# Fitting a nanobody to ribosomal protein uL29

This site on large ribosomal subunit protein uL29, from Myxococcota, poses a problem of mixed chemistry. Its largely helical surface sets acidic side chains beside aliphatic ones, with a basic stretch further along, so a binder must cover hydrophobic patches while accommodating both signs of charge.

Target: MKPEDIRGNTVEELAVLEGDLRRRLWKARFDNHTNQLDDTSTIQKLRRDLARVKTILTERRVEAANKE

Starting nanobody (VHH): QVQLQESGGGLVQAGGSLTLSCAVSGLTDSPYAMGWFRQAPGKEREFVAAINWLLDKTYYTDSVKGRFTISRDNAKNTVFLQMNSLKPEDTAVYYCAAATVALFRRVGKAEKYDYWGQGTQVTVSS

Predicted starting complex, target first:
């Protein structure tokens, strides 16, 4: 997931996406721990996507605070 | 191995109805969006309808609004296209597509979809 695609979303949409990425990451870790994950790069991709979403959400929160 | 399989196409008279379905197999988790595109002979593939899986929001091209309804089966990675009041200009090959990246605002862009079905023919006679 590219940063420019993430930035094109509202804060509400990004919050929904963060929650879903956390769930997907938990499931991938669980599947890996039980030897059911076929593509182990899945965890790295999800970590990267989650980190990008969290960074952009933090930027939006700082921007919102500066306007108040 | 991800596979999309369309079904429900066929020949129907103008004013008639068809329901297309598309099942996705081989995904390790839910898609972010599923959609329908169509291609008439000699024309470019065009967007018809899509559903966002996270927000449960539906999107339609203007020419099908009020006539087509996209829906999904929550327990299965399956999407449906209910096509009512069919017109000869709806004649095309209908393709199902699935996206594995979030598509909150770009559901009508074919290049944003990662997996495609082989298509099902819909023919509307006058």
């Amino acid at each position: 997931m590219k940063p420019e695609d993430i930035r094109g979303n509202t804060v509400e949409e990004l919050a929904v996406l963060e929650g879903d990425l956390r769930r997907r990451l938990w499931k991938a870790r669980f599947d890996n721990h039980t030897n059911q994950l076929d593509d182990t790069s899945t965890i790295q991709k999800l970590r990267r996507d989650l980190a990008r979403v969290k960074t952009i959400l933090t930027e939006r929160r700082v921007e919102a605070a500066n306007k108040e | 191995q991800v596979q999309l399989q369309e079904s429900g196409g066929g020949l129907v008279q103008a004013g008639g109805s068809l329901t297309l379905s598309c099942a996705v197999s081989g995904l390790t988790d839910s898609p972010y969006a599923m959609g329908w595109f169509r291609q008439a002979p000699g024309k470019e593939r065009e967007f018809v309808a899509a559903i966002n899986w996270l927000l449960d929001k539906t999107y339609y091209t203007d020419s099908v609004k009020g006539r087509f309804t996209i829906s999904r089966d929550n327990a299965k990675n399956t999407v449906f296209l209910q096509m009512n009041s069919l017109k000869p200009e709806d004649t095309a090959v209908y393709y199902c597509a699935a996206a594995t990246v979030a598509l909150f605002r770009r559901v009508g862009k074919a290049e944003k979809y990662d997996y495609w079905g082989q298509g099902t023919q819909v023919t509307v006679s006058s």

All structures and binding outcomes here were computed, not measured. Numbering is sequential along each chain, with no antibody scheme. Each candidate was compared with the baseline, the best design up to that point, and its replacements, all on the binder, were dropped unless stated.

## Asp29Ser, Arg105Glu, Lys112Thr

The predicted effect of Asp29Ser, Arg105Glu and Lys112Thr was reduced target engagement. No reliable pose emerged. In the baseline, Asp29 in CDR1 formed salt bridges with target Arg23 and Arg24, while CDR3's Arg105 and Lys112 paired with target Glu13 and Asp5. All three charges were removed or reversed, and Glu105 may have been repelled by Glu13.

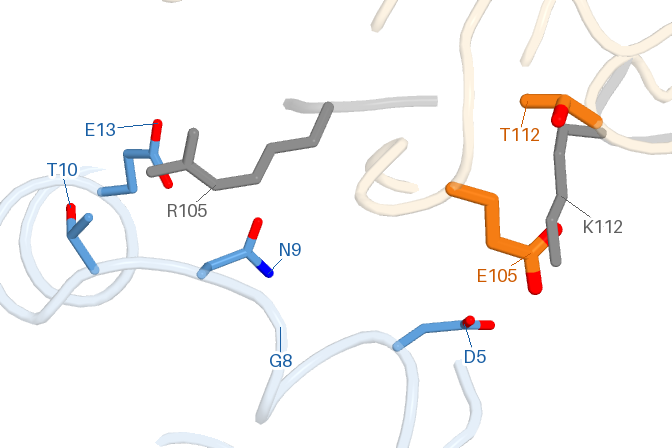
Arg105Glu and Lys112Thr laid onto the earlier pose near target Asp5 and Glu13, with old side chains gray, new ones orange and target residues blue. Dashes in these pictures mark polar contacts in a single prediction; a bond that most other predictions lack is treated as absent in the text.

## Asp29Tyr, Tyr32Glu, Leu55Val

Were the binder to take on Asp29Tyr, Tyr32Glu and Leu55Val, the model would expect a loss of binding. Tyr32 in CDR1 had packed against and hydrogen-bonded to target Arg24, and Leu55 in CDR2 had covered target Glu13 and Val16. The complex was too uncertain to read, but glutamate may have been unwelcome near target Asp20.

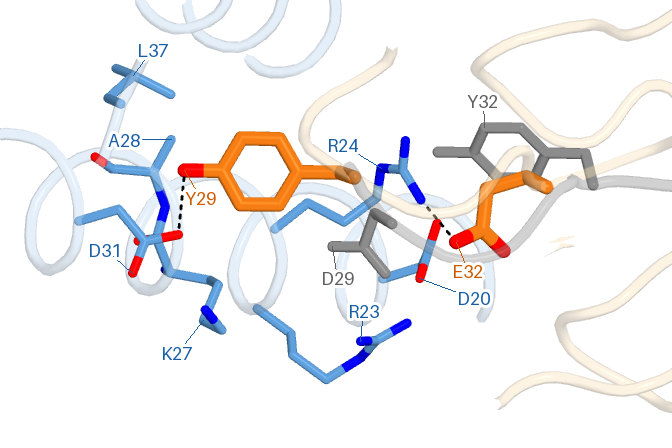
Asp29Tyr and Tyr32Glu near target Asp20, Arg23 and Arg24.

## Leu54Arg, Lys112His

Leu54Arg with Lys112His impaired predicted binding and left the pose unresolved. Leu54 in CDR2 had rested on target Val16, Leu17 and Asp20, a mostly aliphatic patch that probably suited arginine poorly. Histidine, usually neutral, would also be a weak substitute in the salt bridge to target Asp5.

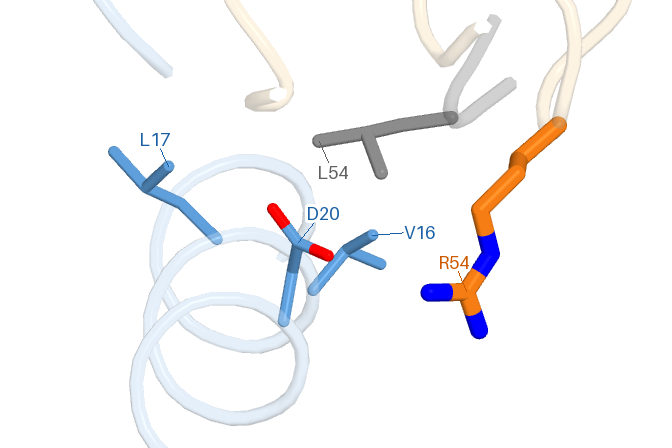
Leu54Arg beside target Val16, Leu17 and Asp20.

## Tyr32Asp, Ala102Trp

With Tyr32Asp and Ala102Trp, predicted affinity decreased. No dependable complex was obtained. Aspartate removed the ring that lay on target Arg24, while tryptophan may have crowded the space where CDR3's Ala102 met target Met1 and Leu17.

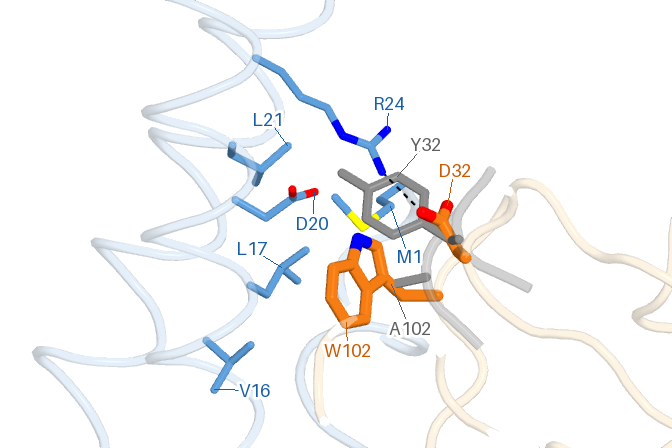
Ala102Trp and Tyr32Asp near target Met1, Leu17 and Arg24.

## Ala102Leu, Phe104Tyr

Ala102Leu and Phe104Tyr reduced modelled engagement, and the binder could not be placed with confidence. Both CDR3 residues had touched target Leu17, with Phe104 also reaching Asn9 and Glu13. Extra bulk at 102 or a buried hydroxyl at 104 could have been responsible.

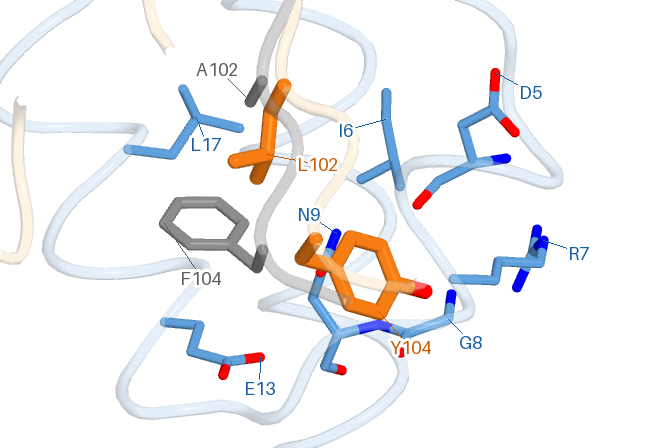
Phe104Tyr and Ala102Leu laid onto the earlier pose near target Asn9, Glu13 and Leu17.

## Thr28Asp, Ser30Asp

Adopting Thr28Asp and Ser30Asp in CDR1 brought essentially no change in predicted binding. Thr28 had only grazed target Lys27; Asp28 made a backbone hydrogen bond to it and packed on target Leu37, but approached the like-charged Asp38. Position 30 kept its backbone bond to target Arg24. Salt bridges to target Arg24, Glu13 and Asp5 disappeared, perhaps cancelling the gains, and the baseline stood.

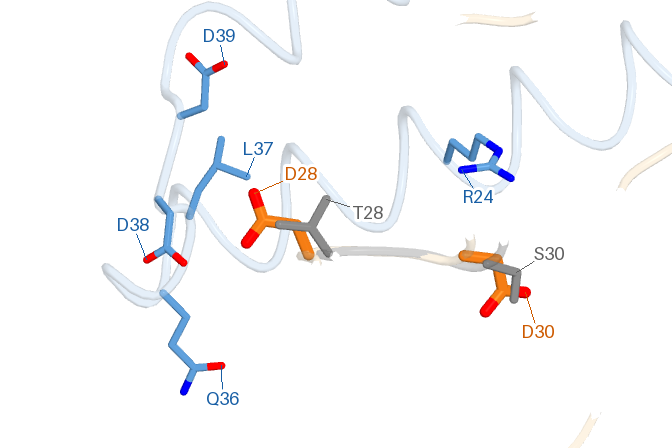
Thr28Asp and Ser30Asp near target Arg24, Leu37 and Asp38.

## Pro31Leu, Tyr32Gly

Pro31Leu with Tyr32Gly impaired computed binding, leaving no trustworthy pose. Pro31 had scarcely met target Arg24, whereas glycine removed Tyr32's side-chain packing and hydrogen bonding there. Losing a proline and gaining a glycine may also have loosened CDR1.

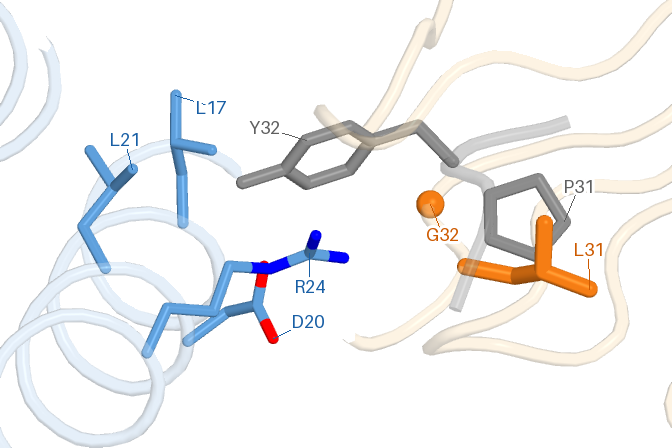
Tyr32Gly and Pro31Leu near target Asp20 and Arg24.

## Asp29Asn, Ala102Val

For Asp29Asn with Ala102Val, predicted affinity fell and the pose was uncertain. Asparagine kept the shape of Asp29 but lacked the charge that had paired with target Arg23 and Arg24. Valine added a branch near target Leu17, where room may have been limited.

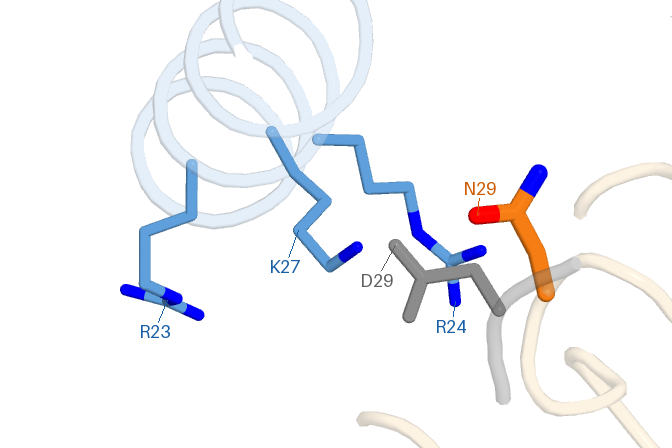
Asp29Asn beside target Arg23, Arg24 and Lys27.

## Asp29Asn, Arg105Lys, Lys112Arg

Asp29Asn, Arg105Lys and Lys112Arg together reduced predicted engagement, with no settled pose. CDR3 kept both positive charges, but lysine may not have reproduced Arg105's hydrogen bond to the backbone of target Gly8. Neutralizing position 29 without adding packing was another possible cost.

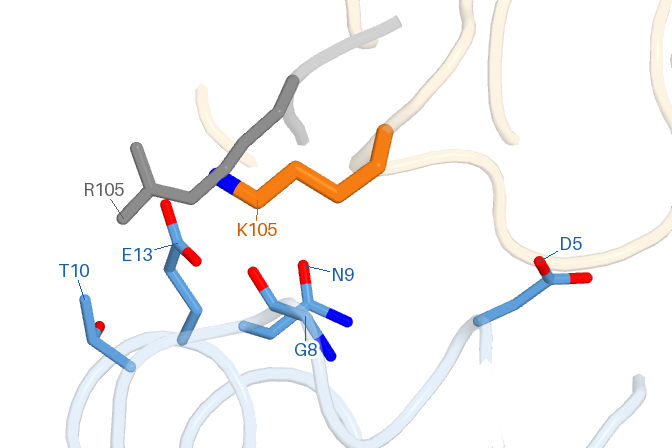
Arg105Lys near target Gly8 and Glu13.

## Asp29Phe, Trp53Leu, Val101Ala

Taking on Asp29Phe, Trp53Leu and Val101Ala improved predicted binding, and this candidate became the baseline. Phe29 exchanged the salt bridges for packing against target Arg24, Lys27, Ala28, Thr42 and Leu46. Arginine and lysine have long aliphatic stems, so even a basic patch can seat a ring.

Ala101 in CDR3 newly touched target Met1, and Tyr32 gained packing on target Asp20. Position 53 in CDR2 made no lasting contact before or after. Phe29 was a plausible contributor, though never tested alone.

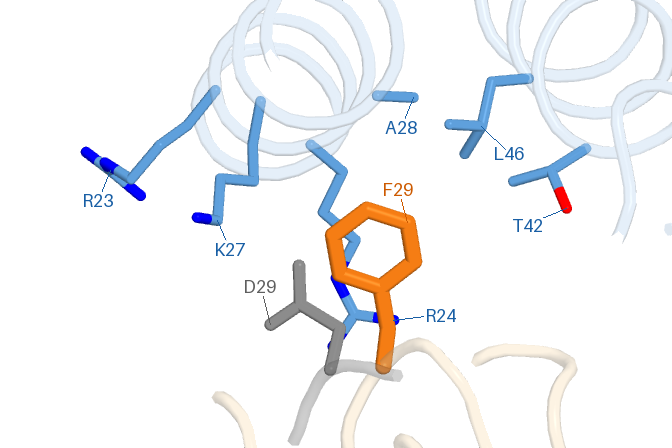
Asp29Phe among target Arg24, Lys27, Ala28, Thr42 and Leu46.

## Leu103Ala, Phe104Trp

Leu103Ala with Phe104Trp in CDR3 improved modelled binding and was carried forward. Ala103 packed on target Asp5, where leucine had made no consistent contact. Trp104 retained packing on target Glu13 and Leu17 and added a backbone hydrogen bond to Asn9. Arg105 settled against target Gly8, although Phe29 lost target Ala28. Together, the replacements may have seated the loop more closely.

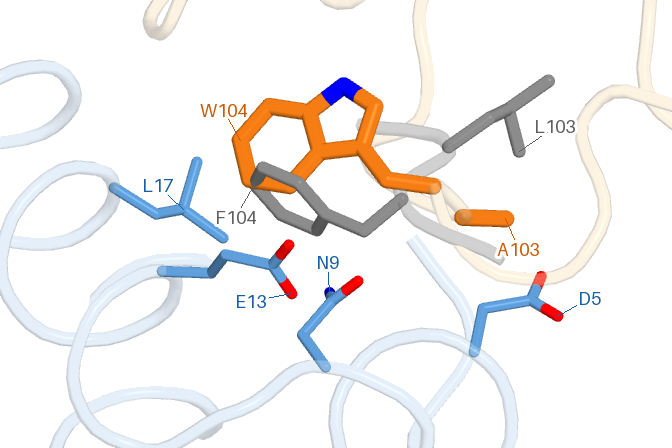
Phe104Trp and Leu103Ala against target Asp5, Asn9, Glu13 and Leu17.

## Ala103Leu, Arg106Lys

With Ala103Leu and Arg106Lys, predicted affinity decreased. Lys106 preserved Arg106's salt bridge to target Asp5, but Leu103 lost the packing there. The backbone hydrogen bonds from Ala102 and Trp104 to target Asn9 gave way to other hydrogen bonds from Trp104 and Arg105, suggesting a shifted loop.

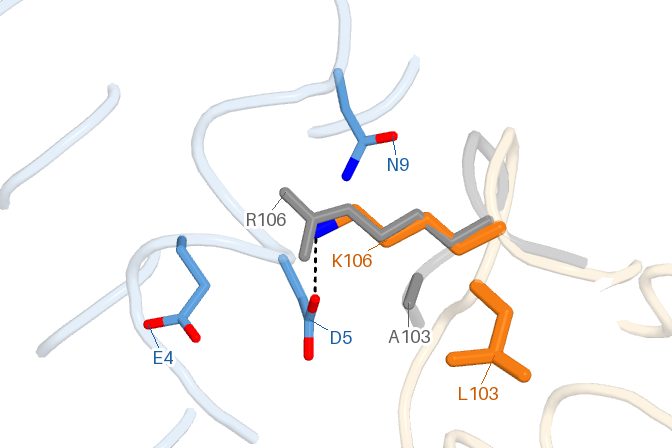
Arg106Lys and Ala103Leu near target Asp5 and Asn9.

## Tyr32His, Ala103Ile

Tyr32His and Ala103Ile sharply reduced predicted engagement, and no credible pose remained. Tyr32 had been packing on target Leu17, Asp20 and Arg24 and hydrogen-bonding to the latter two, a span probably beyond histidine's reach. Isoleucine may also have crowded target Asp5.

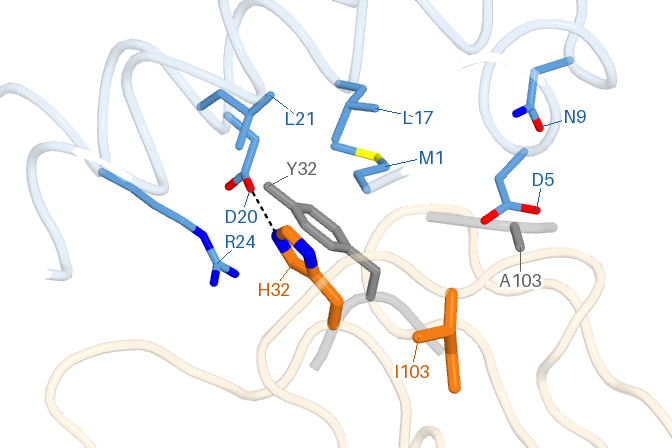
Tyr32His and Ala103Ile near target Asp5, Leu17, Asp20 and Arg24.

## Tyr32Trp, Ala103Ser

Introducing Tyr32Trp and Ala103Ser caused a large loss of predicted binding. Trp32 reached target Met1 and Leu21 and kept the hydrogen bond to Asp20, but lost the one to Arg24. Ser103 still touched target Asp5, while Trp104 lost its backbone bond to target Asn9 and its packing on Glu13. The larger ring may have displaced CDR3, though serine's share was unknown.

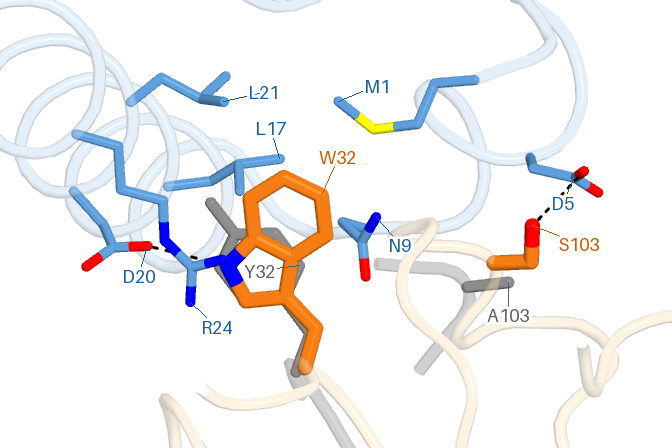
Tyr32Trp and Ala103Ser near target Met1, Asp5, Asp20, Leu21 and Arg24.

## Ser30Met, Arg105Pro

Ser30Met with Arg105Pro severely impaired computed binding. Met30 kept the backbone bond to target Arg24. Pro105 still packed on target Gly8 but lost the hydrogen bond to it, and the backbone bonds from Ala102 and Trp104 to target Asn9 vanished. Proline lacks an amide hydrogen and restricts the backbone, so it probably disturbed this stretch.

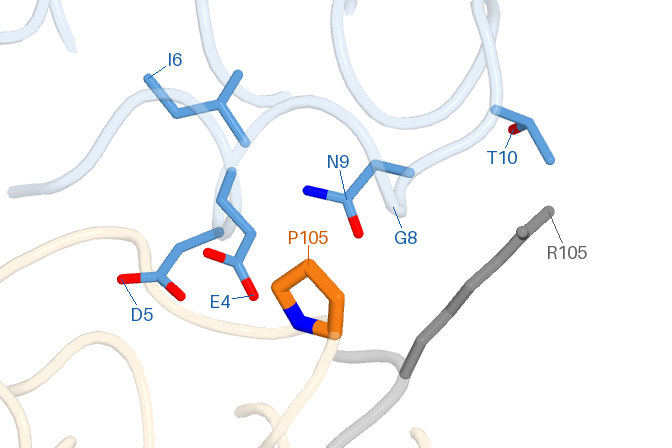
Arg105Pro beside target Gly8 and Asn9.

## Ala103Leu, Trp104Phe, Arg106Asn

For Ala103Leu, Trp104Phe and Arg106Asn, predicted affinity dropped. Neither Leu103 nor Asn106 held onto target Asp5. Phe104 packed on target Asn9, Glu13 and Leu17, but the backbone bonds from positions 102 and 104 to Asn9 were gone, again suggesting a less well seated CDR3.

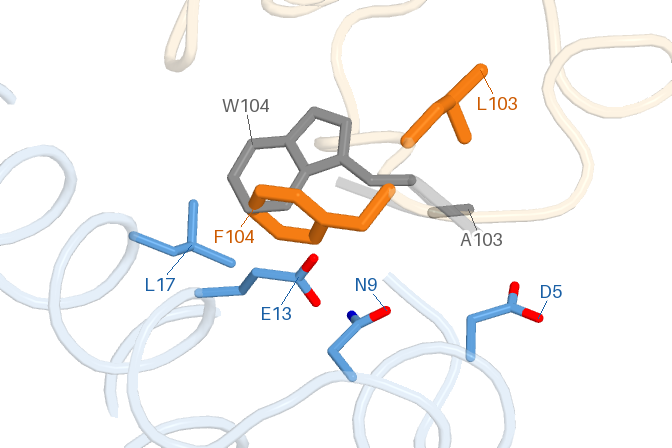
Trp104Phe and Ala103Leu near target Asp5, Asn9, Glu13 and Leu17.

## Ala33Ser, Val107Ile

Ala33Ser in CDR1 and Val107Ile in CDR3 improved predicted engagement, and both entered the baseline. Neither position touched the target consistently before or after, so the contacts did not explain the gain.

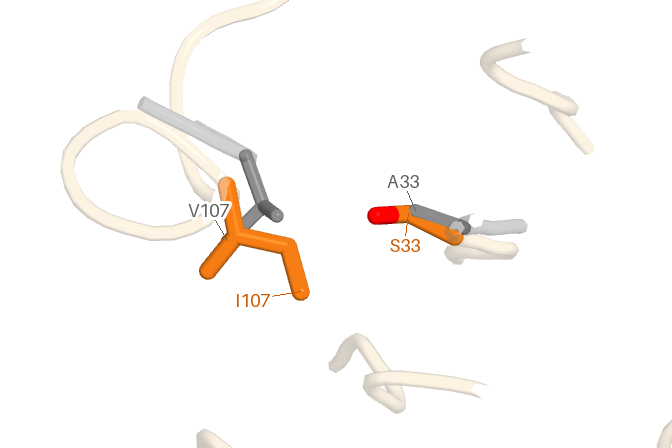
Ala33Ser and Val107Ile, with no target residue near enough to draw.

## Lys57Arg, Trp104Phe

Taking on Lys57Arg and Trp104Phe weakened predicted binding. In CDR2, Arg57 kept lysine's salt bridge to target Glu13 and added one to Glu12. Phe104 retained the backbone bond to target Asn9 but no longer reached Leu17. That hydrophobic contact may have mattered more than the extra exposed ion pair.

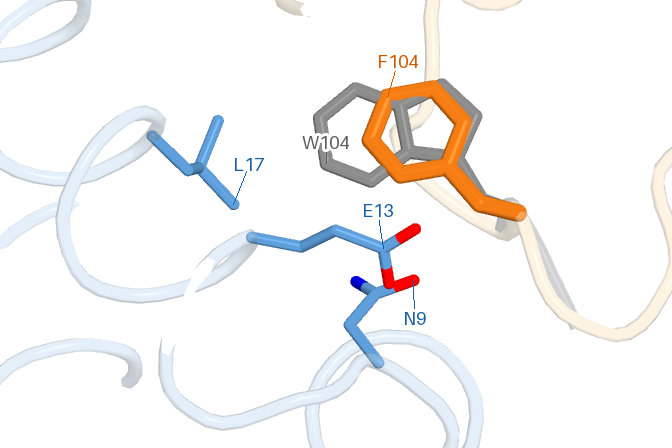
Trp104Phe beside target Asn9, Glu13 and Leu17.

## The final design

The best design carried Asp29Phe, Ala33Ser, Trp53Leu, Val101Ala, Leu103Ala, Phe104Trp and Val107Ile. Its predicted binding was far better than that of the start, with a confidently modelled interface.

Final sequence: QVQLQESGGGLVQAGGSLTLSCAVSGLTFSPYSMGWFRQAPGKEREFVAAINLLLDKTYYTDSVKGRFTISRDNAKNTVFLQMNSLKPEDTAVYYCAAATAAAWRRIGKAEKYDYWGQGTQVTVSS

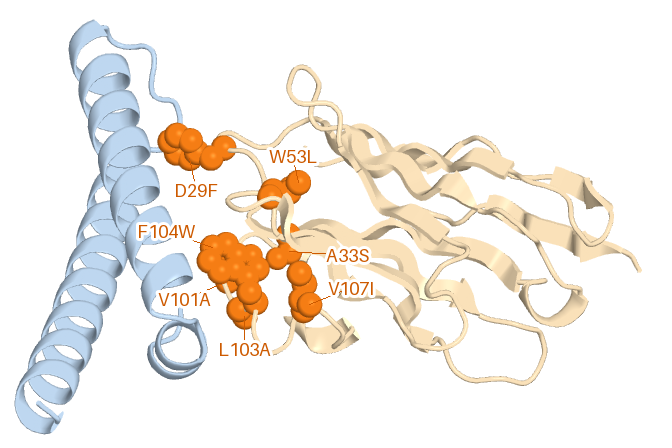
The final complex, with target pale blue, binder pale orange and side chains that differ from the start as orange spheres.

## What this target wants

Because replacements always came in groups, these preferences are inferences. In CDR1, the predictions favor phenylalanine at 29 against target Arg24, Lys27 and Leu46, and tyrosine at 32 bridging target Asp20 and Arg24. In CDR2, they favor leucines at 54 and 55 over target Val16 and its neighbors, with Lys57 facing target Glu13.

In CDR3, they favor alanines at 102 and 103, tryptophan at 104 over target Glu13 and Leu17, and a backbone that hydrogen-bonds to target Asn9. Arg105 beside target Gly8 and Lys112 paired with target Asp5 complete the interface.

The predictions argue against replacing Tyr32, enlarging 102 or 103, placing proline or an acid at 105, or trading hydrophobic packing on target Leu17 for additional charge.